Researcher: A tryptophan on a short helix stands out at this site, next to a sheet bearing phenylalanine, leucine and methionine. The target is a bacterial MoaD/ThiS family protein: MMARVEVQLPSVFTPIVAGRLAFALEAESLRAAWQALRRERPEVGLHLFDENGELRRHVLCFHNDRNSRWLQGGDAPLRDGDTLLFMQAVSGG

The starting design is a 91-residue minibinder: SVEEVRRRVERFVERQARKLKGKKRELVAELASRFLRKVDRYGIDDLDLAQLIIDIIDNAASSSDVDYGLRSGLEVLDKLVAAYLRRIAAQ

Backbone model:
């Protein structure tokens, strides 16, 4: 079933999203949310996901208080009110 | 237990101290200290949360911009501990 979750982006995205670092997204699973993010916000998705739709190596996604990388099978159902918090290490030199 | 959480974080810091130098080493110590103060204040005994925080610190330390890494790490650490505490309080 579709859930309404809040996506929270790291502050490095401030210029890309004009300061809107948090927004709602509807999806039924963690991976469906990633795909929806890629479709609906490609300017964000390009930085978070590789060409296969997997998290880039320097990116973390926390589903509530769980690291998405801990999931066996790589997916999880979502519930209304869940958060997806992204963290991104930066390369600069 | 709280002791197990503390030990898990302290072992991580010791491993990082052997690999990192300068400001990155300080970043790891500062983030770990902040979490350990919360562990003591709230009696945090959850090893999954400890591992989550270790993942955050490791990611923050990998940033080439150490000041950004520290700010990002502090923000995410605080948010995830708060989320954990809300979940525990609701149970």
């Amino acid at each position: 079933m579709m859930a309404r979750v809040e996506v929270q982006l790291p502050s490095v995205f401030t210029p890309i999203v004009a300061g809107r670092l948090a927004f709602a997204l509807e999806a039924e699973s963690l991976r469906a949310a990633w795909q929806a993010l890629r479709r609906e916000r490609p300017e964000v998705g390009l930085h978070l996901f590789d060409e296969n739709g997997e998290l880039r190596r320097h990116v973390l996604c926390f589903h509530n208080d769980r690291n998405s990388r801990w999931l066996q099978g790589g997916d999880a159902p979502l519930r209304d009110g869940d958060t997806l918090l992204f963290m991104q290490a930066v390369s600069g030199g | 237990s709280v002791e197990e959480v503390r030990r898990r974080v302290e072992r991580f810091v010791e491993r990082q101290a052997r690999k990192l130098k300068g400001k990155k080493r300080e970043l790891v110590a500062e983030l770990a200290s902040r979490f350990l103060r919360k562990v003591d204040r709230y009696g945090i005994d959850d090893l999954d949360l400890a591992q989550l925080i270790i993942d955050i610190i490791d990611n923050a330390a990998s940033s080439s911009d150490v000041d950004y890494g520290l700010r990002s790490g502090l923000e995410v650490l605080d948010k995830l501990v708060a989320a954990y505490l809300r979940r525990i309080a609701a149970q």

How do they meet?

Modeller: Mainly through the binder's third and fourth helices and the loop between them, which reach from that tryptophan, Trp70, across the sheet to the target's tail around Val90. Every structure and binding effect here is a computer prediction, not an experimental finding.

Researcher: The first trial changes binder Gln51, which rests on target Trp70, to Phe, and Ser63, which touches target Ala89 and hydrogen-bonds to the Val90 backbone, to Phe. True or false: affinity rises.

Modeller: False; predicted affinity falls sharply, and no reliable complex emerges. Two rings may be too bulky, though either could be responsible.

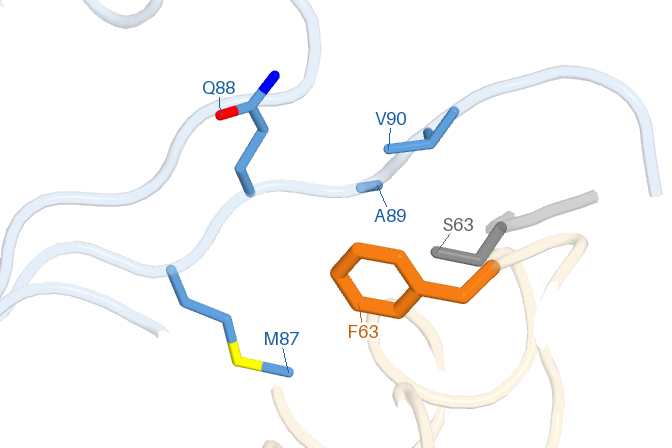
Ser63 to Phe near target Ala89 and Val90, with the old side chain gray, the new one orange and target residues blue. The close-ups each come from a single predicted structure, whose polar contacts are dashed; the description keeps to bonds found in a majority of the models.

Researcher: Would Gln51 to Val with Asn59 to Ile damage the interface? Binder Asn59 hydrogen-bonds to the backbone of target His58 and Ala89 and touches Leu60 and Met87.

Modeller: Yes, predicted binding suffers. Ile59 trades those bonds for wider packing. Val51 still meets target Trp70, but binder Asp55 loses its bond to that ring, which may contribute.

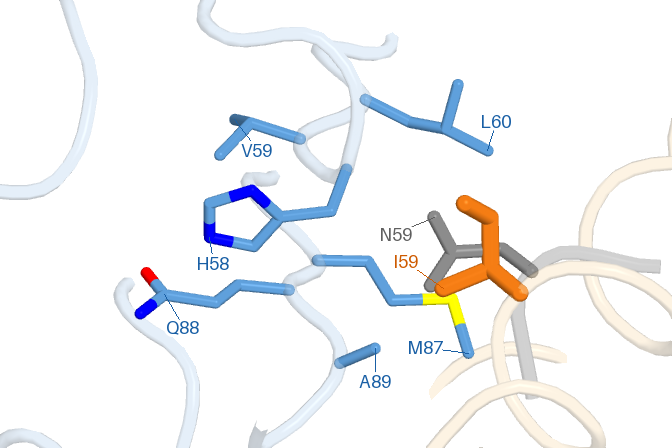
Asn59 to Ile among target His58, Leu60, Met87 and Ala89.

Researcher: Suppose the running best, still the starting design, acquires Asp65 to Leu and Ser72 to Ile. The old residues only graze target Val90 and Met87, respectively. Which way does binding move?

Modeller: Far downward, most likely. No convincing pose appears, and such faint original contacts don't explain why.

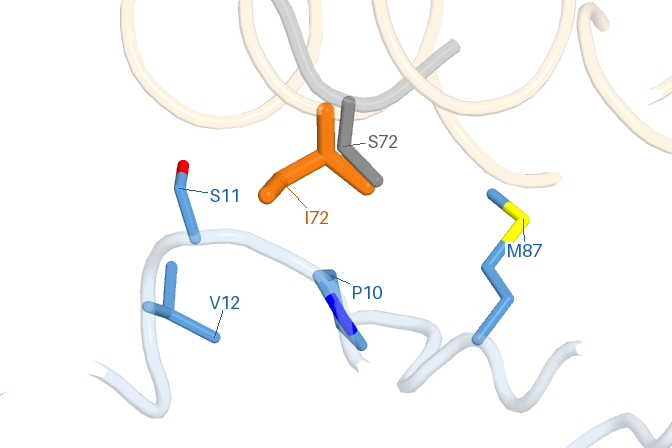
Ser72 to Ile near target Pro10, Val12 and Met87.

Researcher: What is the impact of Gln51 to Ile with Asp55 to Val? Both old residues meet target Trp70, with Asp55 hydrogen-bonding to it and to Asn67.

Modeller: Predicted binding strength decreases greatly, leaving no dependable pose. Valine cannot make aspartate's hydrogen bonds, a plausible cause.

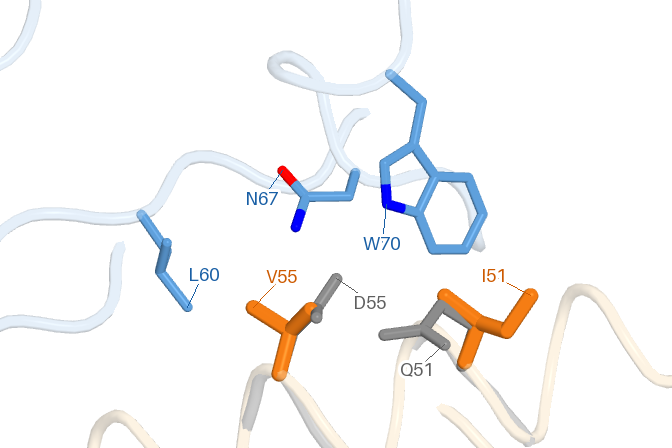
Asp55 to Val and Gln51 to Ile, laid onto the earlier pose near target Asn67 and Trp70.

Researcher: Sort Leu52 to Tyr with Lys79 to Glu: stronger, weaker or no change. Leu52 lies against target Phe62, Asp65, Arg66, Asn67 and Trp70; Lys79 against Leu85.

Modeller: A much weaker binder is predicted, with no trustworthy complex. Tyrosine may overfill that enclosed spot, or the charge reversal may hurt.

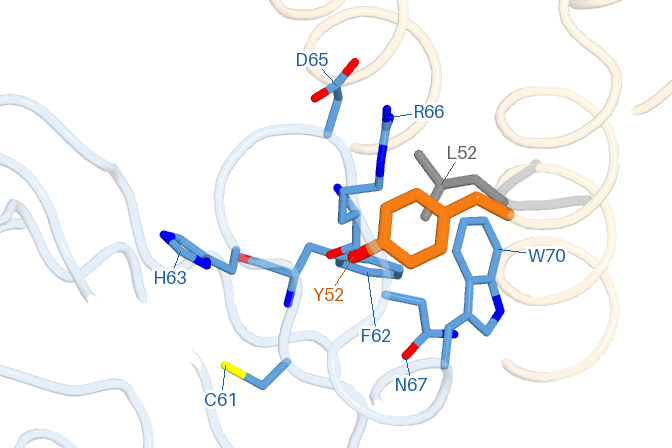
Leu52 to Tyr, laid onto the earlier pose beside target Phe62, Asn67 and Trp70.

Researcher: Binder Ser72 just brushes target Met87, and Tyr84 just brushes target Asp65. True or false: Ser72 to Gln with Tyr84 to His boosts affinity.

Modeller: True, predicted affinity goes up, and this becomes the running best. Gln72 lies on target Met87 and hydrogen-bonds to the Gln88 backbone, while His84 bonds to target Asp65. Both seem to turn near misses into polar contacts, so the credit can't be divided.

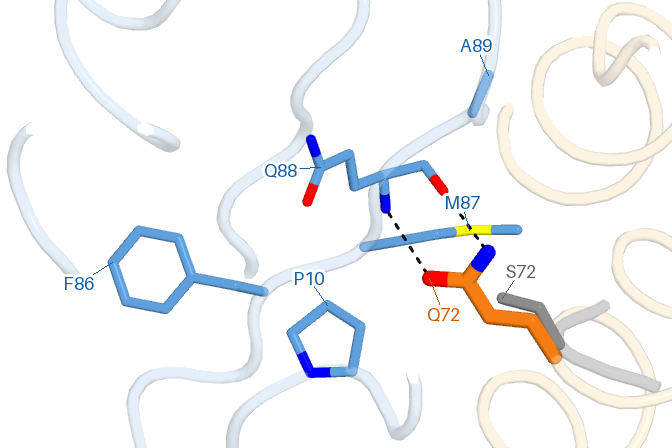
Ser72 to Gln beside target Met87 and Gln88.

Researcher: Does Ile56 to Arg with Ser63 to Leu harm the interface? Ile56 covers target Phe62 and Met87, and Ser63 bonds to the Val90 backbone.

Modeller: Yes, binding likely suffers badly; the complex no longer settles into a credible pose. Arginine would bring charge onto a greasy patch, and leucine lacks serine's hydroxyl.

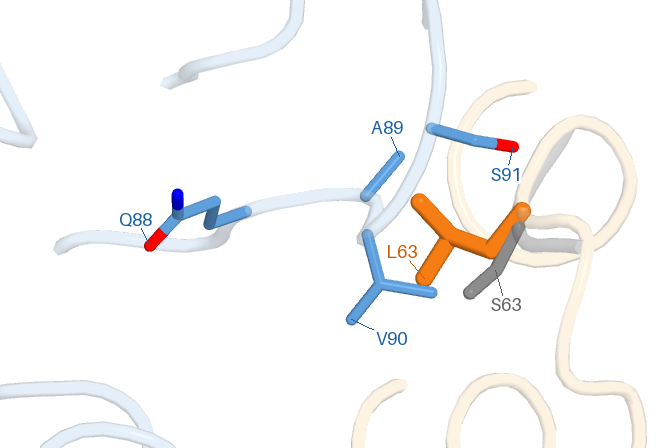
Ser63 to Leu, laid onto the earlier pose near target Ala89 and Val90.

Researcher: Where would Lys79 to Leu with Arg87 to Tyr take binding? Lys79 touches target Leu85 and here bonds to Gln8; binder Arg87 forms a salt bridge with target Asp65.

Modeller: Steeply downward, most likely, with no reliable pose. Removing two positive charges and their polar contacts together may be too costly.

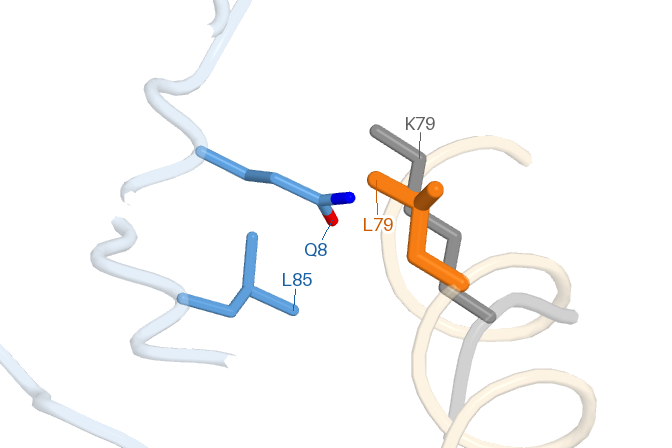
Lys79 to Leu near target Gln8 and Leu85.

Researcher: Identify the effect of Ser64 to Ile with Arg87 to Asp. Binder Ser64 touches target Ser91, and Arg87 has that salt bridge.

Modeller: Predicted binding strength decreases. Ile64 lies along the target's tail, bonding backbone to backbone with Val90. But Asp87 puts a negative charge beside target Asp65, and binder His84 loses its hold there, so repulsion is the likelier cause.

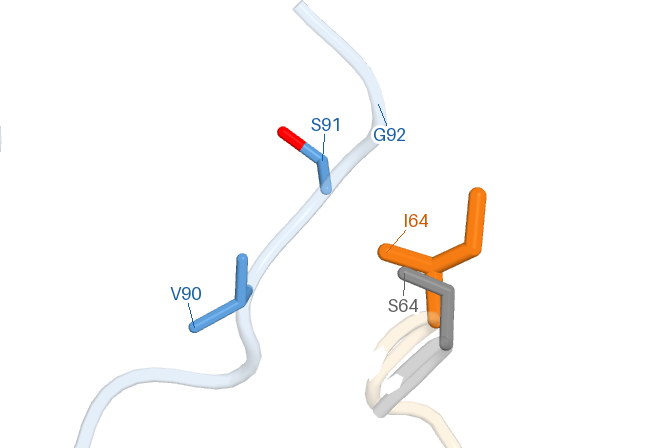
Ser64 to Ile along target Val90, Ser91 and Gly92.

Researcher: Stronger, weaker or unchanged: Ile56 to Ala with Asn59 to Leu? Ile56 sits on target Phe62 and Met87, and Asn59 bonds to the His58 and Ala89 backbone.

Modeller: Stronger, by prediction, and both mutations carry forward. Ala56 keeps contact with target Met87, and Leu59 spreads over His58, Leu60, Met87, Gln88 and Ala89. Ile59 reached the same residues in a losing trial, so leucine's shape or the accompanying mutations presumably make the difference.

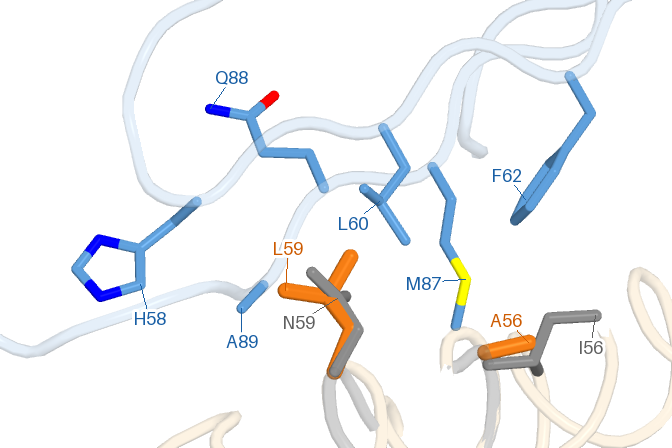
Asn59 to Leu and Ile56 to Ala against target Leu60, Phe62 and Met87.

Researcher: True or false: Glu3 to Pro with Leu52 to Ser raises affinity. Glu3 has no lasting target contact, while Leu52 fills the space between target Phe62, Trp70 and the Asp65 loop.

Modeller: True, computed affinity rises, giving a new running best. Ser52 still touches target Phe62 and Trp70 and hydrogen-bonds to the backbone of Asp65 and Asn67. Binder Asp46 and Asp48 now engage target Arg66. Serine probably lets that loop nestle closer, although the remote Pro3 could contribute.

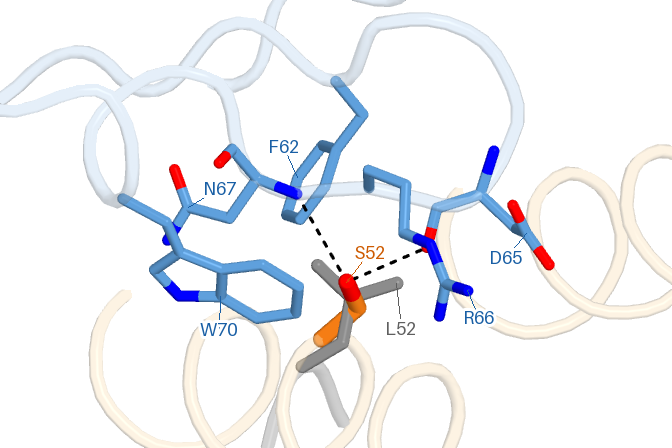
Leu52 to Ser among target Phe62, Asp65, Asn67 and Trp70.

Researcher: Would Asp46 to Asn with Ser52 to His do damage? Asp46 pairs with target Arg66 but lies near Asp65, and Ser52 has those backbone bonds.

Modeller: No, binding likely holds, and the running best stays. Asn46 loses both attraction and repulsion, which may cancel. His52 keeps the bond to the target's Asn67 backbone and contact with Trp70, so some larger side chains fit.

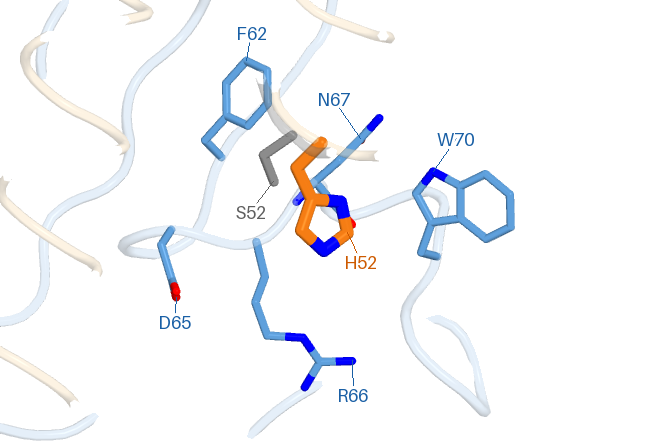
Ser52 to His beside target Arg66, Asn67 and Trp70.

Researcher: If the running best acquires Ser64 to Arg and Ala83 to Val, where does binding go? Ser64 bonds to the backbone of target Val90 and Gly92; Ala83 touches target Asn64.

Modeller: Probably nowhere, so neither is kept. Val83 still meets target Asn64, and Arg64 retains the backbone-to-backbone bond with Val90, which needs no particular side chain. Binder Arg87 swaps its salt bridge from target Asp65 to Asp82.

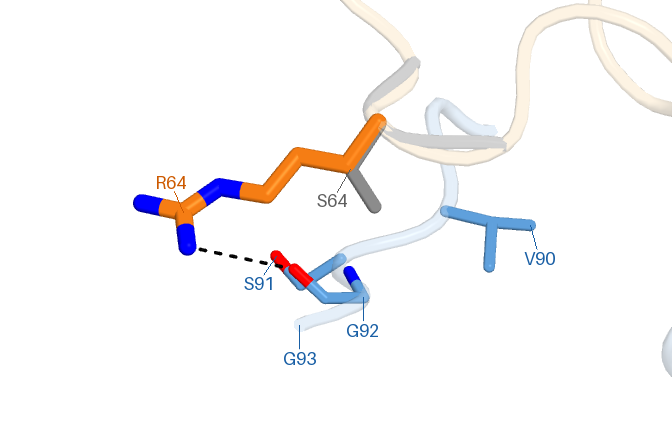
Ser64 to Arg beside target Val90, Ser91 and Gly92.

Researcher: What do Asp55 to Ile and Leu80 to Tyr do? Asp55 bonds to target Asn67 and Trp70, and Leu80 contacts Phe62, Asp65 and Leu85.

Modeller: Predicted binding strength drops heavily, with no believable pose. Binder Asp55 again loses its polar group, and tyrosine may crowd the sheet.

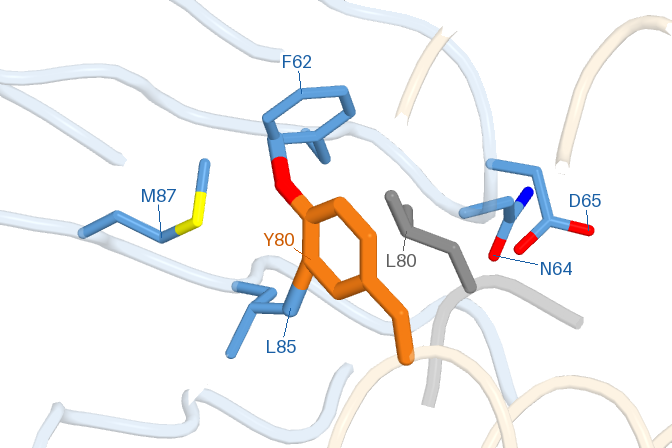
Leu80 to Tyr near target Phe62, Asp65 and Leu85.

Researcher: Which bin takes Gln51 to Trp with Ala60 to Trp? Gln51 leans on target Trp70, and Ala60 scarcely reaches Met87.

Modeller: Much weaker, as modelled. The new rings meet those same target residues, but binder Ala56 leaves Phe62 and Ser63 loses its Val90 bond. The bulk seems to wedge the surfaces apart.

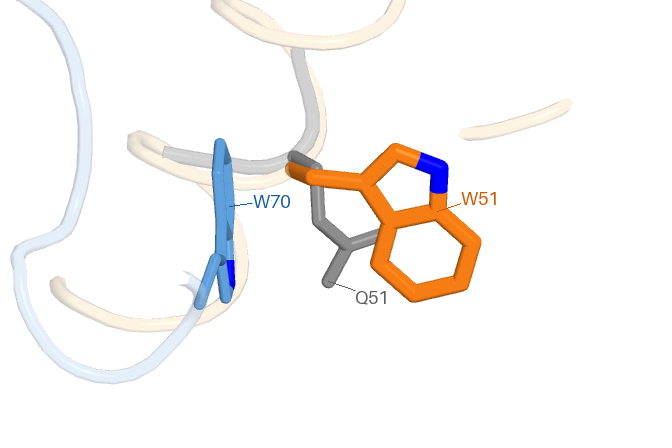
Gln51 to Trp beside target Trp70.

Researcher: True or false: Ser52 to Glu with Tyr68 to His improves affinity. Ser52 bonds to the target's Asp65 loop, and Tyr68 rests on Val12 and Val90.

Modeller: False; predicted affinity plunges. His68 keeps both valine contacts, but Glu52 misses target Phe62 and Trp70, and binder Asp55 loses both hydrogen bonds. Another negative charge near binder Asp55 and target Asp65 may be disruptive.

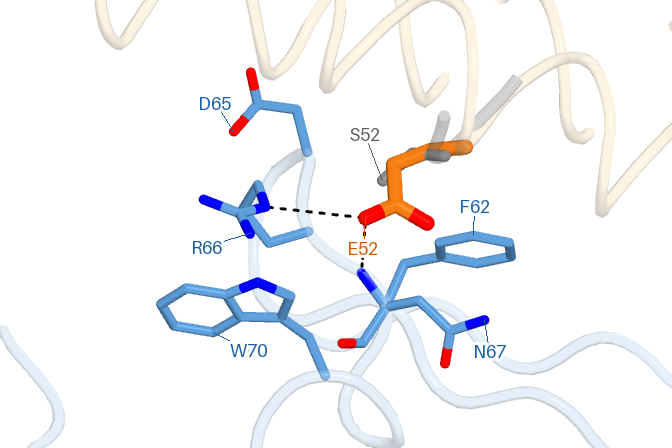
Ser52 to Glu near target Asp65, Arg66, Asn67 and Trp70.

Researcher: Is Ser64 to Thr with Tyr68 to Leu harmful? Ser64 holds the target's tail at Val90 and Gly92, and Tyr68 spans the two valines.

Modeller: No, binding likely stays level, and the running best is unchanged. Thr64 preserves the backbone pairing. Leu68 touches only target Val90, but binder Gln72 picks up Pro10 and Val12, perhaps compensating.

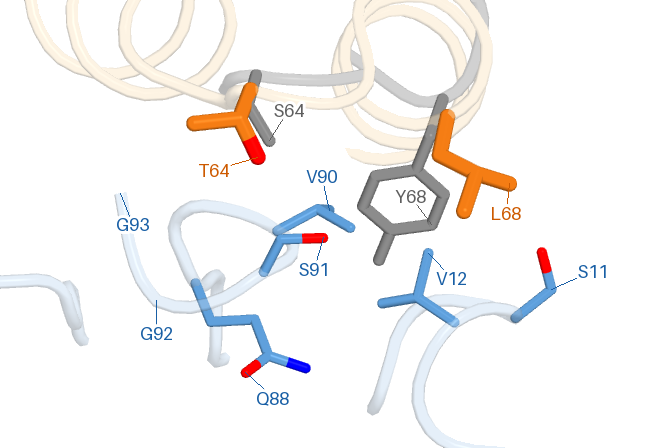
Ser64 to Thr and Tyr68 to Leu near target Val12 and Val90.

Researcher: Which direction would Ser63 to Ala with Leu80 to Phe send binding? Ser63 bonds to the target's Val90 backbone, and Leu80 touches Phe62, Asp65 and Leu85.

Modeller: Downward, most likely. Ala63 cannot make that bond, Phe80 misses target Leu85, and binder Ala56 and Val76 lose Phe62. The ring may disturb the surrounding packing.

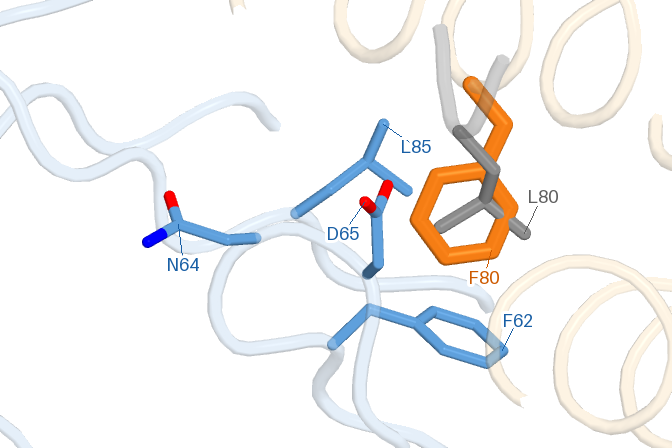
Leu80 to Phe near target Phe62, Asp65 and Leu85.

Researcher: And the impact of Ala56 to Gly with Gln72 to Tyr? Ala56 touches target Phe62 and Met87, and Gln72 lies on Met87 and bonds to the Gln88 backbone.

Modeller: Predicted binding strength decreases. Gly56 hardly reaches the sheet and may loosen its helix. Tyr72 bonds to the target's Phe86 backbone instead, while binder Tyr68 loses Val12. Either mutation could be the cause.

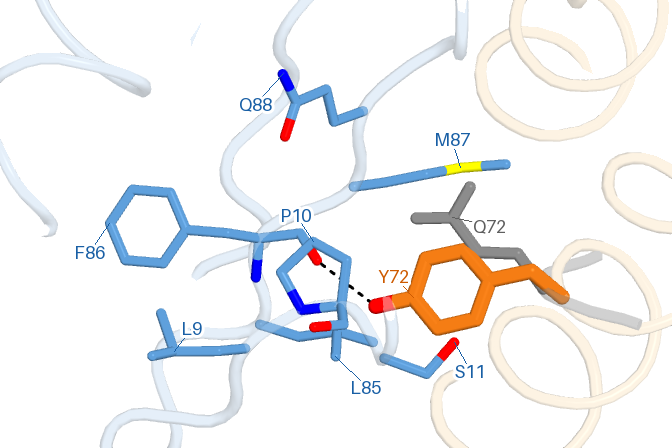
Gln72 to Tyr near target Pro10, Phe86 and Met87.

Researcher: Which design is best overall?

Modeller: The one carrying Glu3 to Pro, Leu52 to Ser, Ile56 to Ala, Asn59 to Leu, Ser72 to Gln and Tyr84 to His. It is predicted to bind far better than the start, with a confidently modelled interface: SVPEVRRRVERFVERQARKLKGKKRELVAELASRFLRKVDRYGIDDLDLAQSIIDAIDLAASSSDVDYGLRQGLEVLDKLVAAHLRRIAAQ

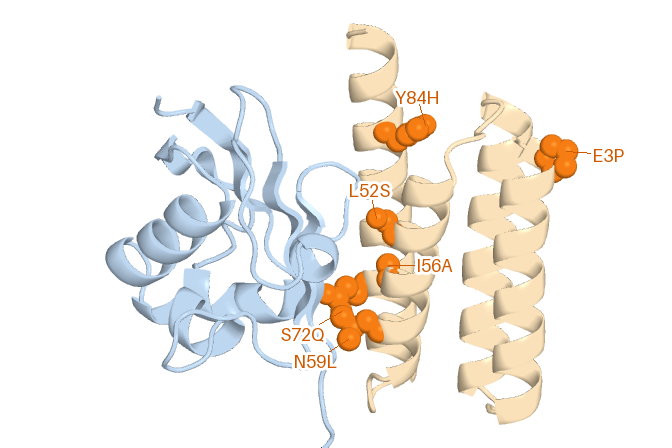
The final complex, target pale blue and binder pale orange, with side chains that differ from the start as orange spheres.

Researcher: So what does this target want?

Modeller: Mutations came in pairs, so single preferences are inferences. The predictions favor modest nonpolar side chains, binder Ala56, Leu59, Val76 and Leu80, over target Leu60, Phe62, Leu85 and Met87. Around them they favor hydrogen bonding: binder Ser52 and Asp55 for the target's Asn67 and Trp70 region, Ser63 and Gln72 for its Val90 and Gln88 backbone, and His84 and Arg87 for its Asp65. Binder Gln51 and Lys79 are best retained, while position 64 appears tolerant. The predictions disfavor large rings at binder positions 51, 60, 63 and 80, nonpolar replacements for Asp55, charge on the greasy patch, and acidic side chains at 52 or 87.